# Reading the interface between a minibinder and a Uma2 family endonuclease

A phenylalanine sits on one helix of the target, a Uma2 family endonuclease from Cyanophyceae, and both helices of a 78-residue minibinder lean against it. All structures and binding effects here are computed rather than measured.

Target sequence: MTQAKTKPITFDEYLAHDDGTDKCYELINGELIEVPPETEENAYRAFSLLMALSKFIDIRRLKVQKLEVEVPALPGMPSNRQPDLTVLDEGHIEEMAAINQMAIRFSMNPPLMVVEVVSPYGGRSDANYRRDYEDKRQQYQQLGIPEYWIIDPTAQQVTVLVLVDGQYQSSVFKETQMIVSTTFPELEVIAKDVLLV

Starting binder: MRSRLRALRFSDEFVAEVAIGLLRTAIDFRRRGGGGSRNSRRNLRKLFRMARRLLADEPEYAPELAEIERLFDEVMRQ

Each step makes one or two replacements in the binder, always starting from the best design so far.

## Step 1: arginine in place of Met50

The predicted consequence of Arg50 is essentially unchanged binding. Methionine, in helix 2, rests against target Tyr44 and Phe47, while arginine keeps only Phe47. A new salt bridge from binder Arg42 to target Glu38 may compensate. Met50 stays.

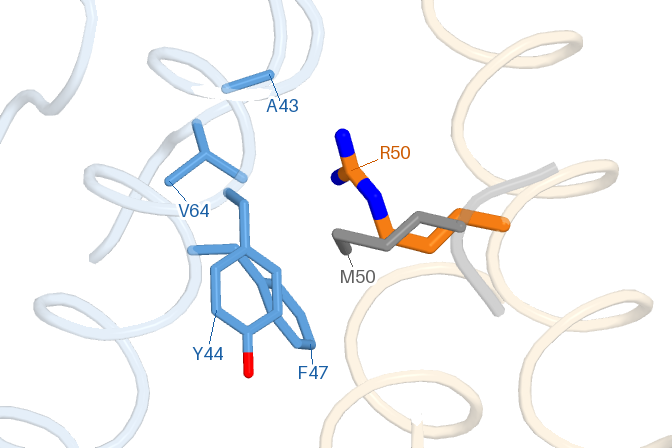
Arginine (orange) in place of Met50 (gray), with target Tyr44 and Phe47 (blue). Dashes in these pictures mark polar contacts in a single prediction; the description keeps to bonds found in a majority of the models.

## Step 2: phenylalanine in place of Leu8, glutamate in place of Asn39

If the binder takes Phe8 and Glu39, the complex is expected to form less readily. Leu8 touches target Asp193, and Asn39 hydrogen-bonds to target Tyr14 and Glu68. The variant cannot be placed reliably, so repulsion from Glu68 is only a guess. Neither replacement is kept.

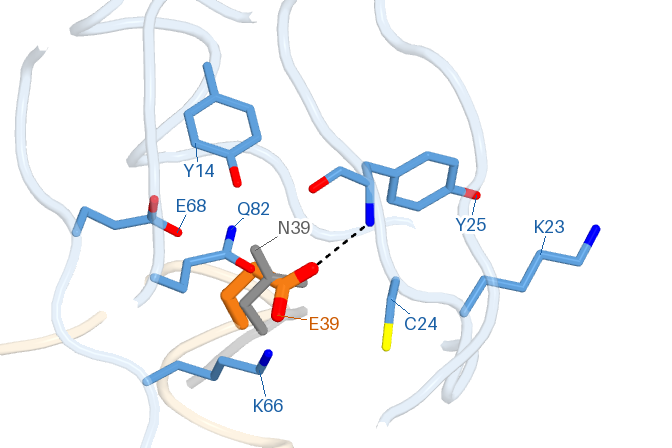
Glutamate in place of Asn39, with target Tyr14 and Glu68.

## Step 3: tyrosine in place of Leu22

With Tyr22, predicted binding increases. This helix 1 ring retains leucine's contacts with target Phe47, Leu50 and Ile59, reaches Lys63 and Val64, and hydrogen-bonds to the backbone of Val64 and Gln65. Tyrosine probably suits a greasy patch with a polar edge. It carries forward.

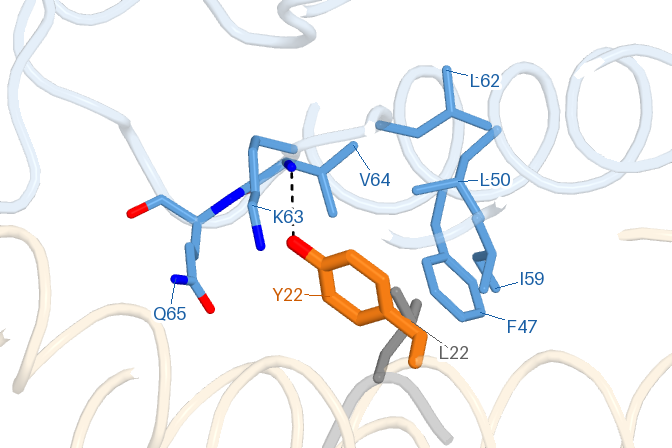
Tyrosine in place of Leu22, with target Phe47, Val64 and Gln65.

## Step 4: tyrosine in place of Asn43, threonine in place of Arg45

Once Tyr43 and Thr45 are in, the modelled grip is far looser than that of the best design so far. Position 43 trades hydrogen bonds to the backbone of target Val64 and Gln65 for bonds to Glu38 and Lys66. Threonine loses arginine's salt bridge to target Asp22. Either could be responsible, and both are dropped.

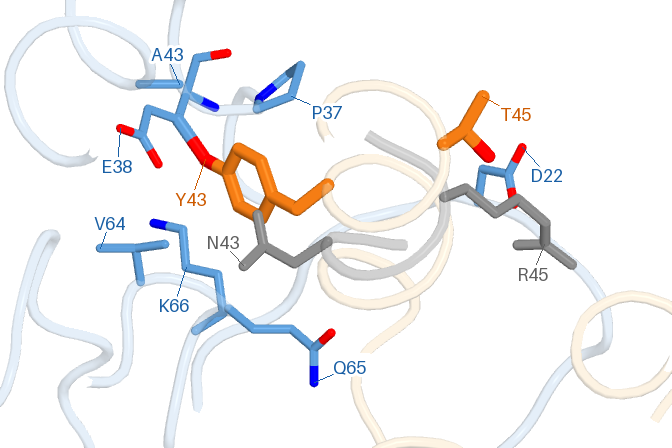
Tyrosine in place of Asn43 and threonine in place of Arg45, with target Asp22, Glu38 and Lys66.

## Step 5: methionine in place of Phe14

As I read the prediction, Met14 is a loss for binding. Phenylalanine lies against target Met51 and Lys55, whereas methionine only grazes Met51. A flexible chain probably covers this surface less well than a ring. Phe14 stays.

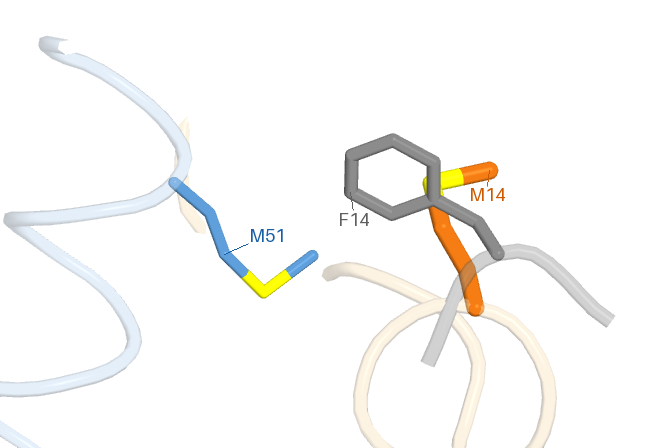
Methionine in place of Phe14, with target Met51 and the old binder overlaid on the new pose.

## Step 6: proline in place of Ala7, leucine in place of Arg32

In the Pro7 and Leu32 variant, the computed interaction is strengthened. Position 7 leaves target Leu196 and skims Ser48, while position 32 shifts its faint contact from target Asn100 to Ala97. These contacts hardly explain the gain, though proline may stiffen the loop. Both carry forward.

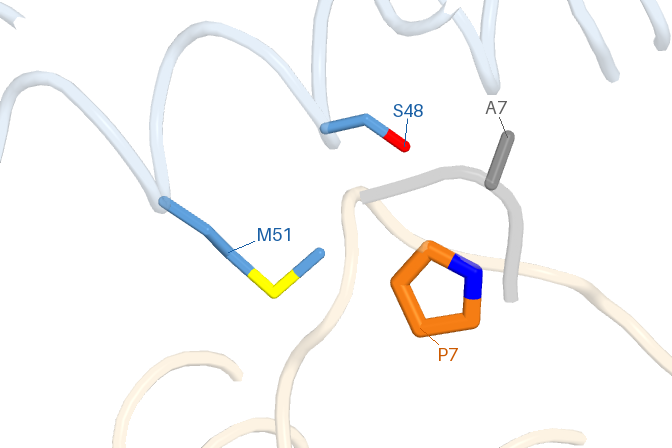
Proline in place of Ala7, with target Ser48 and Met51 and the old binder overlaid on the new pose.

## Step 7: proline in place of Leu8, serine in place of Gly33

The predicted consequence of Pro8 and Ser33 is stronger binding. Position 8 moves from target Ser48 and Asp193 to the more hydrophobic Tyr44 and Met51. Where glycine only brushes the target, serine meets Met102 and forms a backbone-to-backbone hydrogen bond with Gln101. Either could help, and both are kept.

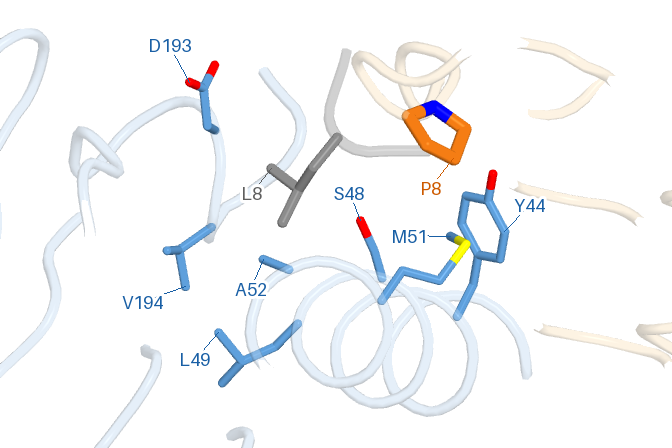
Proline in place of Leu8, with target Tyr44, Met51 and Asp193.

## Step 8: serine in place of Phe10, isoleucine in place of Leu54

If the binder takes Ser10 and Ile54, the complex is expected to form far less readily. Serine loses the loop phenylalanine's hold on target Met51, Ala52 and Lys55. Isoleucine keeps target Phe47 but loses Tyr44. Reduced hydrophobic coverage is the likely cause, and the pair is dropped.

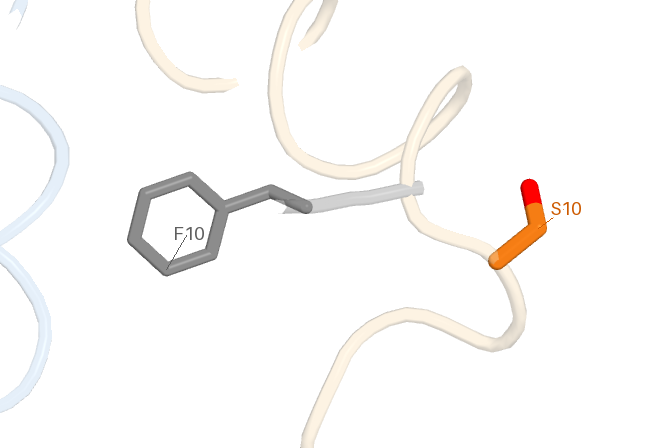
Serine in place of Phe10, with the old binder overlaid on the new pose.

## Step 9: valine in place of Ser40

The way I see it, Val40 is a predicted loss. Serine lightly touches target Gln65, Lys66 and Met102, while valine settles against Met102 alone. Its branched, nonpolar side chain may suit neither helix 2 nor these partly polar surroundings. Ser40 stays.

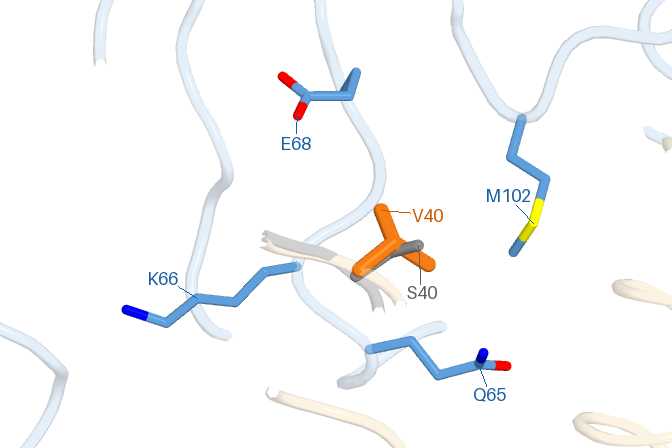
Valine in place of Ser40, with target Gln65, Lys66 and Met102.

## Step 10: isoleucine in place of Ser33, tyrosine in place of Arg42

Once Ile33 and Tyr42 are in, the modelled grip roughly matches that of the best design so far. Isoleucine adds contacts with target Met96, Ala97 and Asn100 but loses the backbone bond to Gln101, perhaps an even trade. Tyrosine keeps arginine's target neighbours, Asp22, Cys24 and Pro37. Neither is adopted.

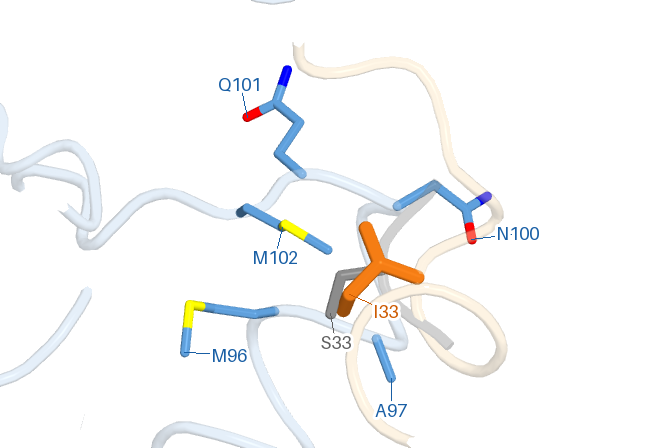
Isoleucine in place of Ser33, with target Met96, Gln101 and Met102.

## Step 11: leucine in place of Val15, arginine in place of Lys46

To my eye, Leu15 with Arg46 is a large loss in predicted binding. Position 15 still touches target Met51, and position 46 still hydrogen-bonds to the backbone of target Glu38, so local contacts do not explain it. Extra bulk may shift the binder, whose Leu5 and Phe10 lose contacts. Both replacements are discarded.

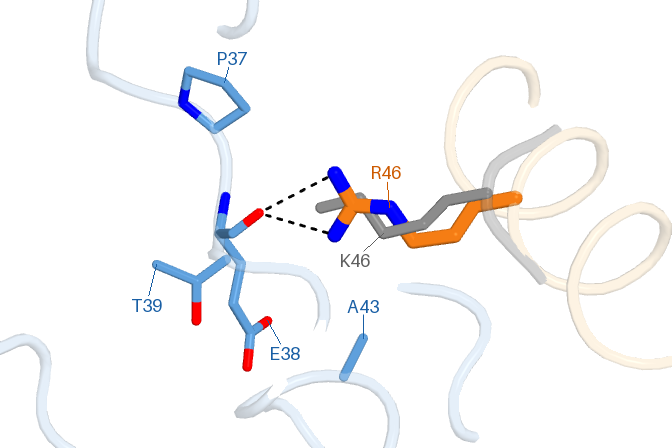
Arginine in place of Lys46, with target Pro37 and Glu38.

## Step 12: leucine in place of Phe10, phenylalanine in place of Arg41

In the Leu10 and Phe41 variant, the computed interaction is weakened. Leucine keeps target Met51 but misses Ala52 and Lys55. Phe41 forfeits the salt bridge to target Asp18 and finds no lasting partner. Either loss could matter, and neither replacement stays.

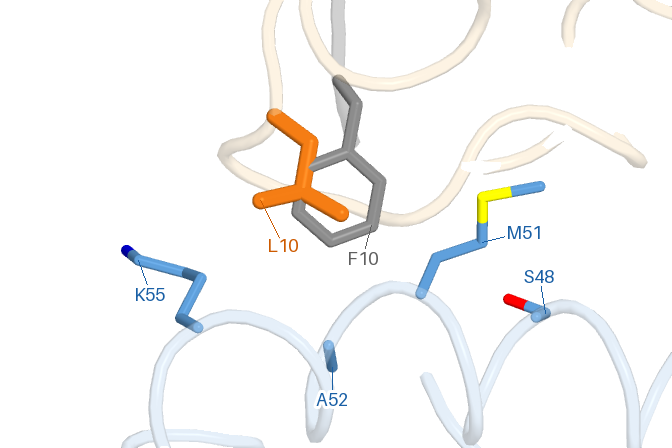
Leucine in place of Phe10, with target Met51, Ala52 and Lys55.

## Step 13: leucine in place of Gly34, isoleucine in place of Lys46

The predicted consequence of Leu34 and Ile46 is much weaker binding. Leucine touches target Asn100 without glycine's backbone hydrogen bond, and isoleucine loses lysine's bond to the backbone of target Glu38. The loop may need glycine's flexibility, or position 46 a long polar reach. Both are dropped.

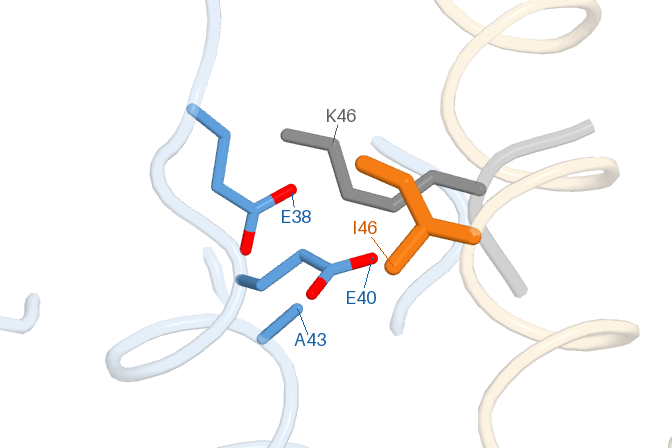
Isoleucine in place of Lys46, with target Glu38, Glu40 and Ala43.

## Step 14: glutamine in place of Arg9

If the binder takes Gln9, the complex is expected to form about as readily. Glutamine rests against target Asp193, which arginine only grazes, but lost contacts at binder Leu5 and Leu32 may offset that. Arg9 stays.

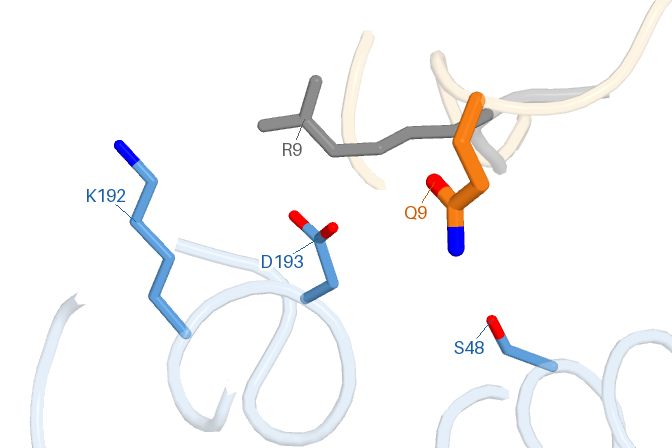
Glutamine in place of Arg9, with target Lys192 and Asp193.

## Step 15: lysine in place of Arg9, lysine in place of Ser33

With Lys9 and Lys33, predicted binding decreases. Lys9 gains a salt bridge to target Asp193. Position 33 switches its backbone bond from target Gln101 to Asn100 and leaves Met102, while binder Gly34 loses its own bond to Asn100. That rearrangement may outweigh the bridge. Neither is kept.

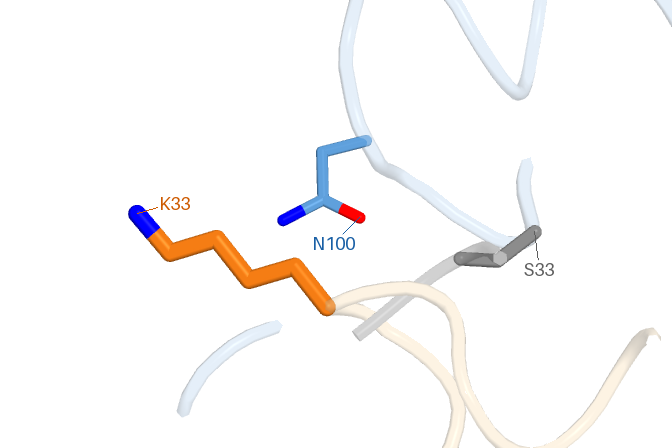
Lysine in place of Ser33, with target Asn100 and the old binder overlaid on the new pose.

## The resulting design

The overall best comes from step 7 and carries Pro7, Pro8, Tyr22, Leu32 and Ser33. It is predicted to bind far better than the start, with a confidently modelled interface.

Final binder: MRSRLRPPRFSDEFVAEVAIGYLRTAIDFRRLSGGGSRNSRRNLRKLFRMARRLLADEPEYAPELAEIERLFDEVMRQ

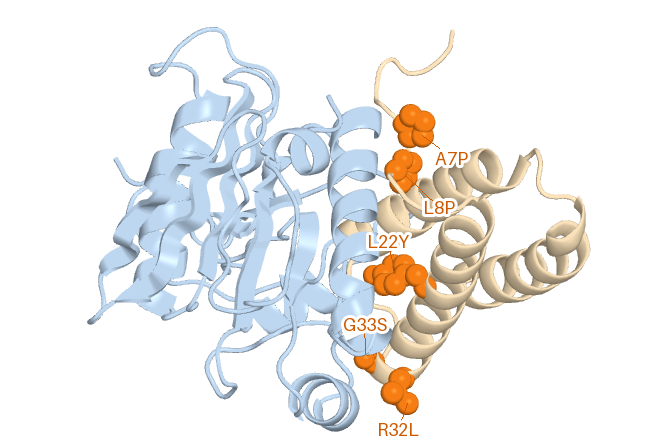
The final complex, with the target pale blue, the binder pale orange and the replaced side chains as orange spheres.

## What this target wants

The predictions favor hydrophobic cover over target Tyr44, Phe47 and Met51, supplied by binder Pro8, Phe10, Phe14, Val15, Met50 and Leu54. Single replacements support phenylalanine at 14 and tyrosine at 22, whose hydroxyl can reach the target backbone. The prolines, Leu32 and Ser33 are supported only as pairs.

Around that core, they favor polar partners for the target's acids: binder Arg41 for Asp18, Arg45 for Asp22, Arg53 for Glu40 and Asn39 for Glu68. Binder Ser33 and Gly34 add backbone hydrogen bonds to target Gln101 and Asn100.

They disfavor methionine at 14 and valine at 40. On paired evidence alone, I would also avoid shrinking Phe10, making position 39 acidic, removing the charge at 41 or 45, or replacing Val15, Gly34, Asn43 or Lys46, even where the replacement looks conservative.